# A helical minibinder against a Paenibacillus amidase

The binder covers a largely helical patch near the C-terminus of an N-acetylmuramoyl-L-alanine amidase domain-containing protein from Paenibacillus. The surface is mostly nonpolar, with a few acidic side chains along its edges. All structures and outcomes here come from prediction, not experiment.

Target: MVSLYSVIVDWIPGLPRIPYRRGVGQWEGVVMHQTANPNDTARSERAYEATTFENAFVHEFIDPNEIIQVADPNYIAYGAGAKANPRFIHLELCSAQTSEQFNRSFDRWCQRAAYFLTQRSLPVIAAKSDGSGTLWSHDQVSRYLGGTNHEDPIAYLAQWGKTWTDVLAAVGRHHEAITGGDEIMLSAKDANTIIAFLAAAYNATASKEAKDEFHRLANELRKASGQQPE

Starting binder: GDDDEEAEDKKIEKLIKIAIKLVKRVLRYIKEYKKNRGDPKFLEEFREPLKQVIKEIAKNYRKFLARLRQRKRRKRRRERRRR

In silico complex, binder last:
């Protein structure tokens, strides 16, 4: 069962609109952050960031009750320095007050990371010292890429009995749930079986109207299965 | 003869019409799934019907290929007789 958490879209006015290094909307992964501000909420963090964004800003704040997308994800944020920012989405976890609250916000945060990876057809790959990988802690950006010196979210996770390995596992589970839903809709294998029939029909008819219809249907099936049109 | 060839072409055309109808049904299921994403009752209600329509398409594709092969053999036999 795939049920996505609701997201409140409330972009801060006046943010810079700088494309990722590969172009508008072309993120390569996700950096996971923690606010280190006790008793905060996604709403209070947005309010603060609206006055300070020239220094730093993220794409989303996540708390136990809601997710607020505060910047257009088609463009970079200023989350983790010059090496990481051109590549990644930035997701910021607020500080929970109870274990139950932490568990709710943790699940939201991990599902959002999985969601952004699936939107670019990226697998969950742990950050590596050679600069590759799709899922990064801010700490790993500091250690592997440079340009920043933050160590979040490691200490905060440990406060609640979680490790970075737990984040990788939770994002992986959400990623599989989301992509399993796409397989249920129409797999590339099933689409290509149907397209083969349309191609044979295309070659068997002399009718231009029929040929055009087969071509259109084949492209709709390609689109529905995550493939490029032909 | 020519009457047999016309009857075979009509069977091939009928299979093509069935294929289009089934493909449009697959696309409708996918569109309705996207509108109802996140509802577990609706997801469960889609999986089996979609699988069944895809199996039906595969069955009709096999019939279509068999008919095309038979038409090809008949055309080749006619061309040989002209020589």
């Amino acid at each position: 069962m795939v049920s996505l958490y609701s997201v409140i879209v409330d972009w801060i006015p006046g943010l810079p609109r700088i494309p990722y290094r590969r172009g508008v909307g072309q993120w390569e992964g996700v950096v996971m952050h923690q606010t280190a501000n006790p008793n905060d909420t996604a709403r209070s963090e947005r309010a603060y960031e609206a006055t300070t964004f020239e220094n730093a800003f993220v794409h989303e704040f996540i708390d136990p009750n809601e997710i607020i997308q505060v910047a257009d994800p088609n463009y970079i944020a200023y989350g983790a320095g010059a090496k990481a920012n051109p590549r990644f989405i930035h997701l910021e976890l607020c500080s929970a007050q109870t274990s139950e609250q932490f568990n709710r916000s943790f699940d939201r945060w991990c599902q959002r990371a999985a969601y952004f990876l699936t939107q670019r057809s990226l697998p969950v790959i742990a950050a590596k010292s050679d600069g590759s990988g799709t899922l990064w802690s801010h700490d790993q950006v500091s250690r592997y890429l440079g340009g920043t010196n933050h160590e979040d979210p490691i200490a905060y996770l440990a406060q609640w009995g979680k490790t970075w390995t737990d984040v990788l596992a939770a994002v992986g589970r959400h990623h599989e749930a989301i992509t399993g839903g796409d397989e249920i809709m129409l797999s590339a294998k099933d689409a290509n079986t149907i397209i083969a029939f349309l191609a044979a029909a295309y070659n068997a008819t002399a009718s231009k109207e029929a040929k055009d219809e087969f071509h259109r249907l084949a492209n709709e099936l390609r689109k529905a299965s995550g493939q490029q049109p032909e | 003869g020519d009457d047999d060839e016309e009857a075979e072409d009509k069977k091939i055309e009928k299979l093509i019409k069935i294929a289009i109808k089934l493909v449009k049904r697959v696309l409708r299921y996918i569109k309705e799934y996207k509108k109802n994403r996140g509802d577990p009752k609706f997801l469960e209600e889609f999986r089996e019907p979609l699988k069944q329509v895809i199996k039906e398409i595969a069955k009709n594709y096999r019939k279509f290929l068999a008919r095309l092969r038979q038409r090809k053999r008949r055309k080749r036999r006619r061309e040989r007789r002209r020589r």

The binder has 83 residues, so any higher number belongs to the target. Its first helix lays I16, I20, V23 and L27 along a strip that includes F214, L217 and L221. Its second sets I57 against I194, and Y61 and F64 against F197. Each candidate carries mutations in the reference, the best binder so far.

## The leucine strip and the neighbouring loop

Candidate L27->K/L50->M has far lower predicted affinity than the reference. L27, in the first helix, rests against E220 and L221, while L50, in the second, grazes M185. The candidate has no reliable modelled pose. A charge beside L221 may be costly, but the two mutations cannot be judged separately.

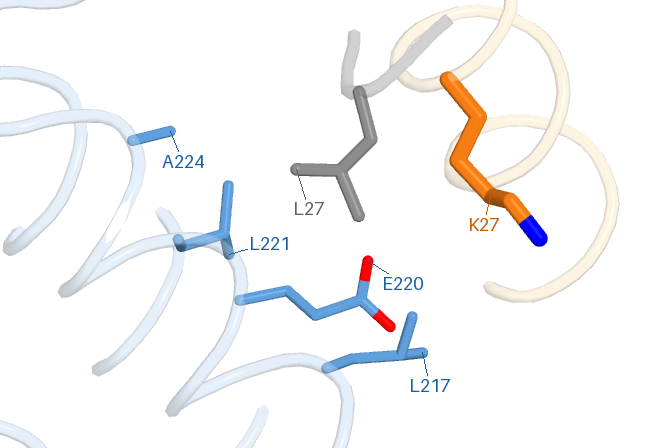
L27->K beside L217, E220, L221 and A224, with the old side chain gray, the new one orange and target residues blue. These views use one predicted model apiece and draw its polar contacts as dashes; the text counts only contacts that most of the models share.

The mutation R47->F is predicted to underperform the reference by a wide margin. In the second helix, arginine only brushes I184, whereas phenylalanine lies against I125 and M185. Binder residues Y33 and R37 also gain contacts with E183, the latter a salt bridge. These additions do not explain the decline.

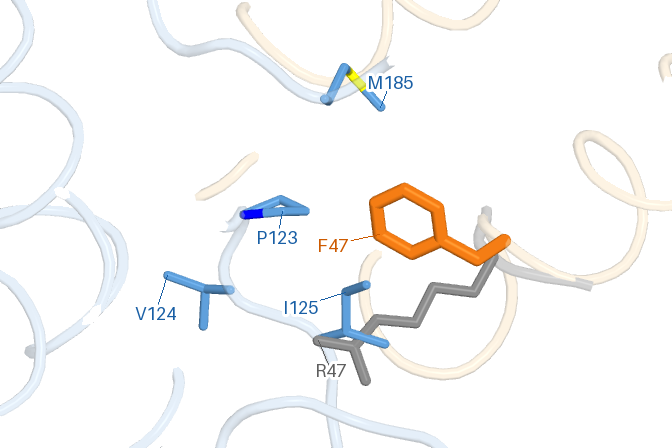
R47->F with target residues P123, V124, I125 and M185.

With V23->T in the first helix, predicted binding goes up. Valine contacts L198, L217 and L221; threonine keeps the last two and exchanges L198 for I194. The binder's V26 also gains L186 and I194. Threonine has valine's branched shape with a hydroxyl replacing one methyl, so it may fill the site while letting the helix settle differently. This candidate becomes the reference.

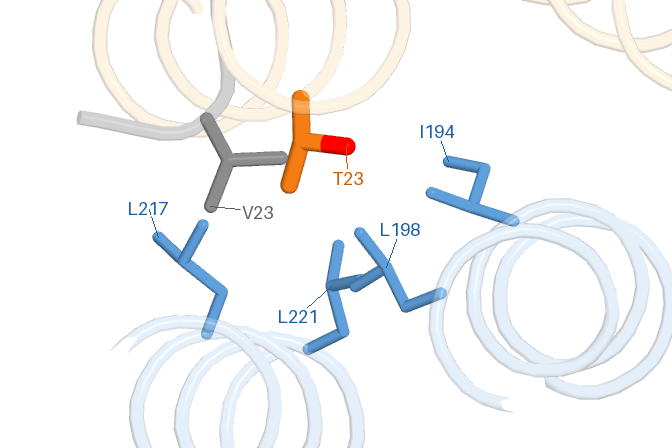
V23->T among target residues I194, L198, L217 and L221.

## Around the target loop

Candidate R37->K has about the same predicted affinity as the reference, and is not kept. From the binder's loop, arginine touches G181 and forms a salt bridge with E176; lysine contacts only G180. That salt bridge therefore seems dispensable.

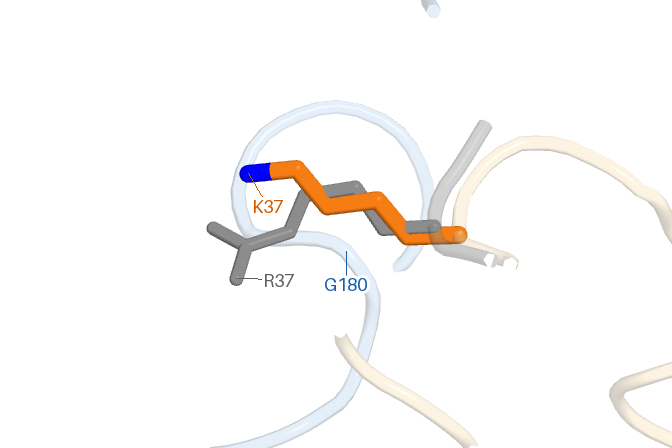
R37->K near target residue G180.

The mutation L50->E is predicted to underperform the reference. Leucine now sits against M185, whereas glutamate just skims M185 and L186. Elsewhere on the binder, I30 trades A224 for M185, K24 gains L217, and R37 pairs with E183. A carboxylate is probably a poor neighbour for these nonpolar loop residues.

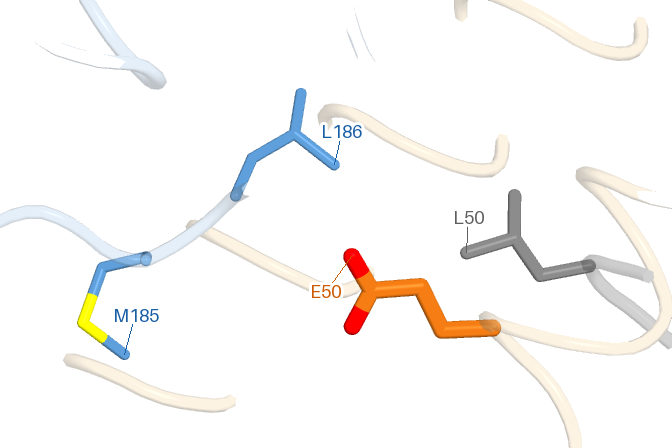
L50->E beside target residues M185 and L186.

## The first helix along the leucine strip

With K24->P, predicted binding falls sharply. Lysine forms a salt bridge with E213, although it also lies near the similarly charged R216. Proline makes no lasting contact, and the binder shifts. Because proline lacks a backbone amide hydrogen, distortion of the helix may matter as much as the lost charge pair.

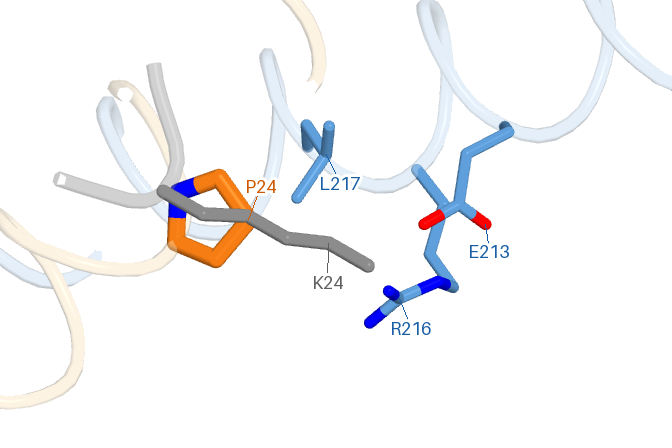
K24->P near target residues E213, R216 and L217.

Candidate L27->F has lower predicted affinity than the reference. The ring retains leucine's contacts with E220 and L221 and adds L217, but the binder moves, taking I30 off A224 and K24 away from R216. The site appears to suit a flexible aliphatic side chain better than a broad, rigid ring.

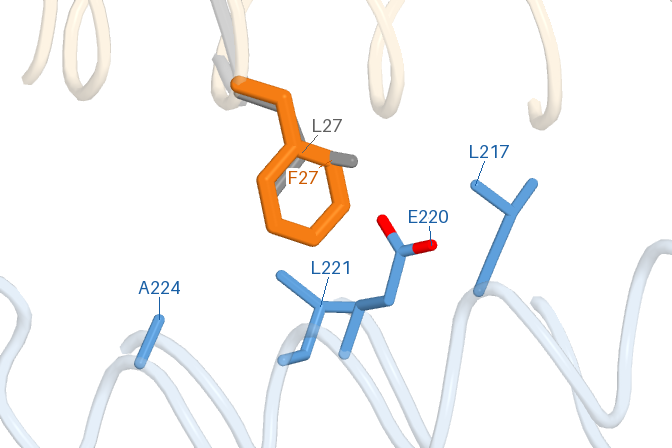
L27->F against target residues L217, E220, L221 and A224.

## The aromatic patch and the ends of the groove

The pair K34->S/Y61->L is predicted to fall far short of the reference. Late in the first helix, K34 lightly touches G181 and D182, and serine loses both. In the second helix, leucine keeps tyrosine's partners, A196 and F197. The binder shifts, bringing I57 onto F197 and L68 onto A204, while I30 leaves A224. Loss of aromatic packing is a plausible cause, but neither mutation is tested alone.

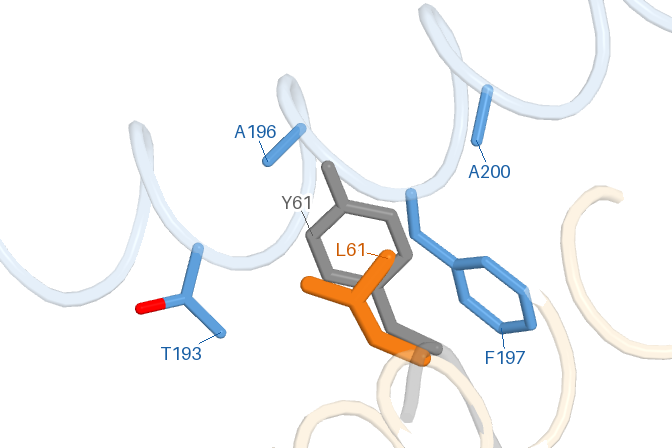
Y61->L with target residues T193, A196, F197 and A200.

With V26->L/R37->A, predicted binding drops steeply. In the first helix, V26 contacts both L186 and I194, but leucine holds only L186. Alanine gives up the loop arginine's contacts with E176 and G181 and merely grazes P123. The binder is displaced, and T23 also loses I194. The longer leucine may fit poorly, though removing the loop's charge could contribute.

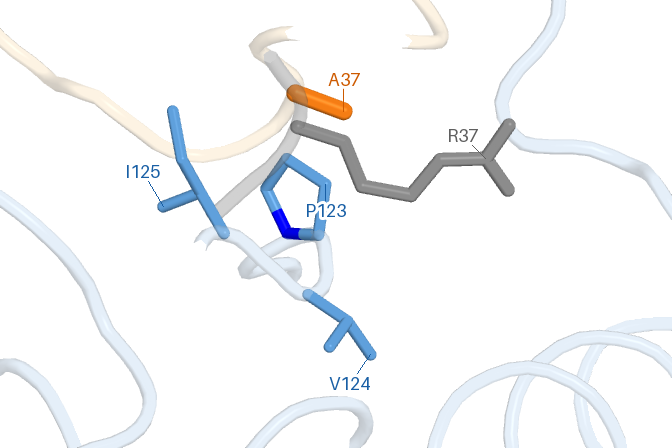
R37->A near target residues P123, V124 and I125.

Candidate A19->G/Y33->A has higher predicted affinity than the reference. Both mutations shrink side chains in the first helix, reducing position 19's contact with F197 and position 33's with M185 to light touches. K24 gains L217 and moves clear of R216, while T23 loses L221 and I30 loses A224. Less bulk may let the helix seat more comfortably, but neither mutation can be credited alone. Both are carried into the new reference.

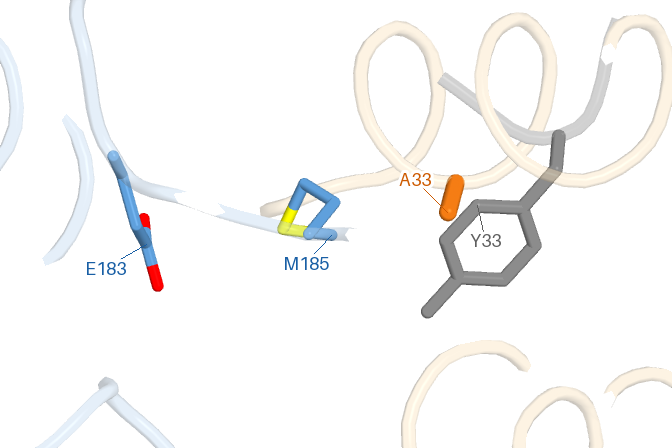
Y33->A beside target residues E183 and M185.

## The rim and the centre

The mutation F46->Y is predicted to match the reference, and is not retained. Neither ring makes sustained target contact from this second-helix position, so the added hydroxyl has no evident partner there. I30 regains A224 and R37 touches E176, without apparent benefit.

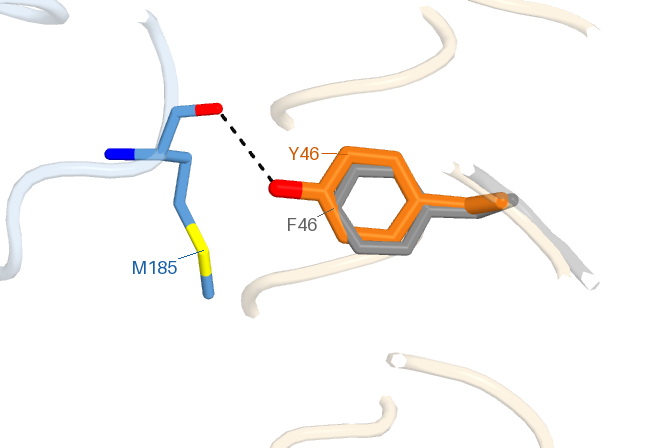
F46->Y with target residue M185.

With K35->E, predicted binding stays level and the reference stands. Neither side chain engages the target from the end of the first helix, which probably explains why charge reversal is tolerated. Nearby, A33 settles onto M185 while I30 loses L186.

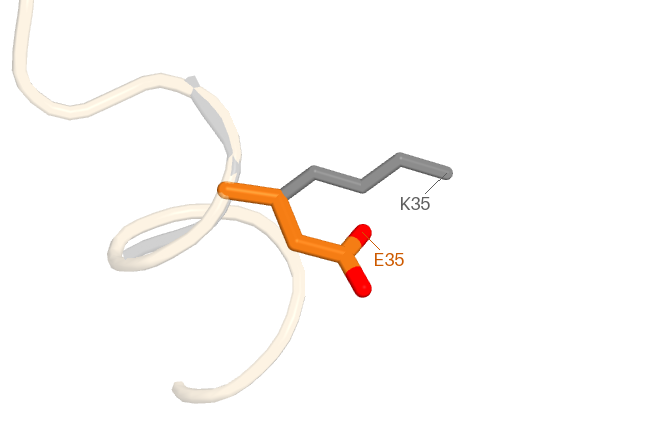
K35->E, with no target residue close enough to be drawn.

Candidate T23->A has far lower predicted affinity than the reference. Threonine spans I194 and L217, whereas alanine scarcely reaches I194 and loses L217. Together with the valine comparison, this suggests that the site accepts a hydroxyl but needs enough branched bulk to fill it.

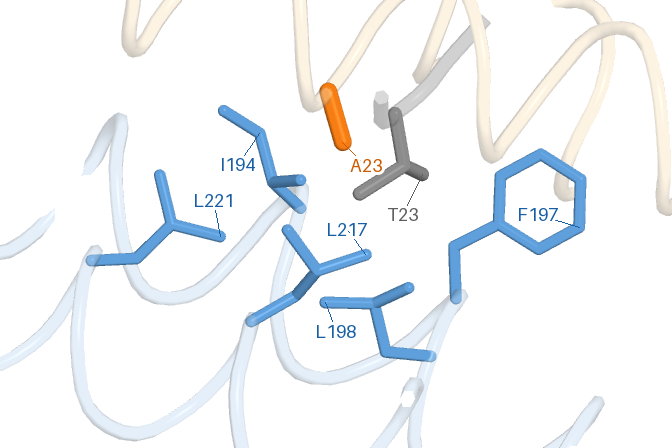
T23->A among target residues I194, F197, L198, L217 and L221.

The mutation E44->A is predicted to perform about as well as the reference, and is not adopted. Neither residue holds a target contact from this part of the second helix, so the charge seems to contribute little.

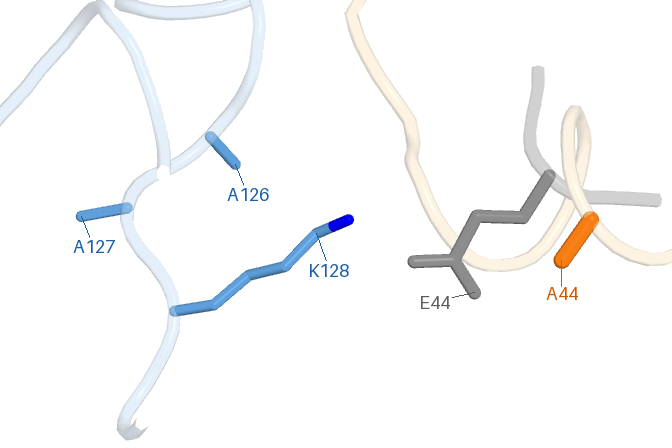
E44->A with target residues A126, A127 and K128.

With R47->F on the current reference, predicted binding goes down. In this background neither arginine nor phenylalanine makes a persistent target contact, although A33 gains M185. The contacts again leave the decline unexplained.

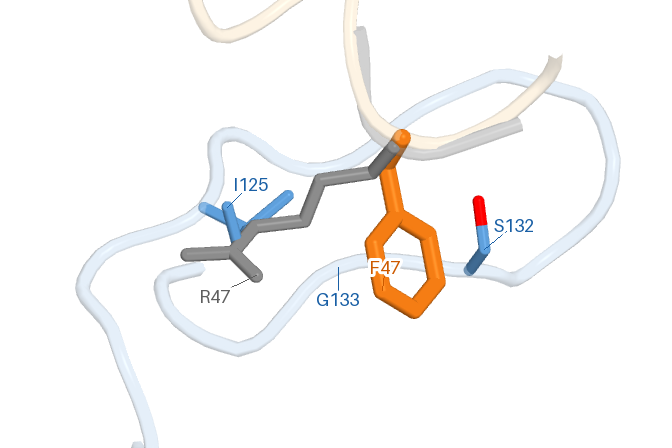
R47->F with target residues I125, S132 and G133.

## What the surface asks of a binder

The best design carries A19->G/V23->T/Y33->A. Its predicted binding is far better than that of the starting binder, and its interface is modelled with confidence.

Final binder: GDDDEEAEDKKIEKLIKIGIKLTKRVLRYIKEAKKNRGDPKFLEEFREPLKQVIKEIAKNYRKFLARLRQRKRRKRRRERRRR

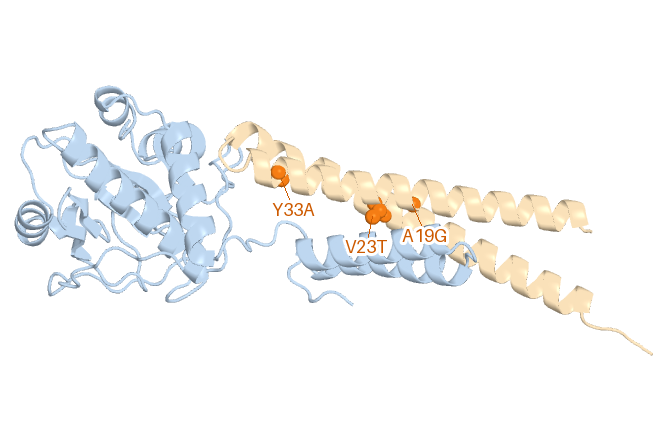
The final complex, with the target pale blue, the binder pale orange and side chains that differ from the start as orange spheres.

The predictions favor a closely fitted, mostly aliphatic first helix. It has threonine at 23 between I194 and L217, leucine at 27 against E220 and L221, and lysine at 24 paired with E213. Small residues at 19 and 33 are favored as a pair. Valine at 26 and tyrosine at 61 are worth keeping, although the evidence comes only from double mutations.

Several positions support the modelled interface without having been varied. I16 and I20 cover F214, I30 meets M185 and L186, I54 and I57 rest on D190 and I194, F64 covers F197 and nearby alanines, and L68 reaches A204.

The predictions disfavor alanine at 23, proline at 24, phenylalanine at 27 or 47, and glutamate at 50, while the changes tried at 35, 44 and 46 make little difference. On this surface, they favor side chains sized to their sites over simply adding contacts.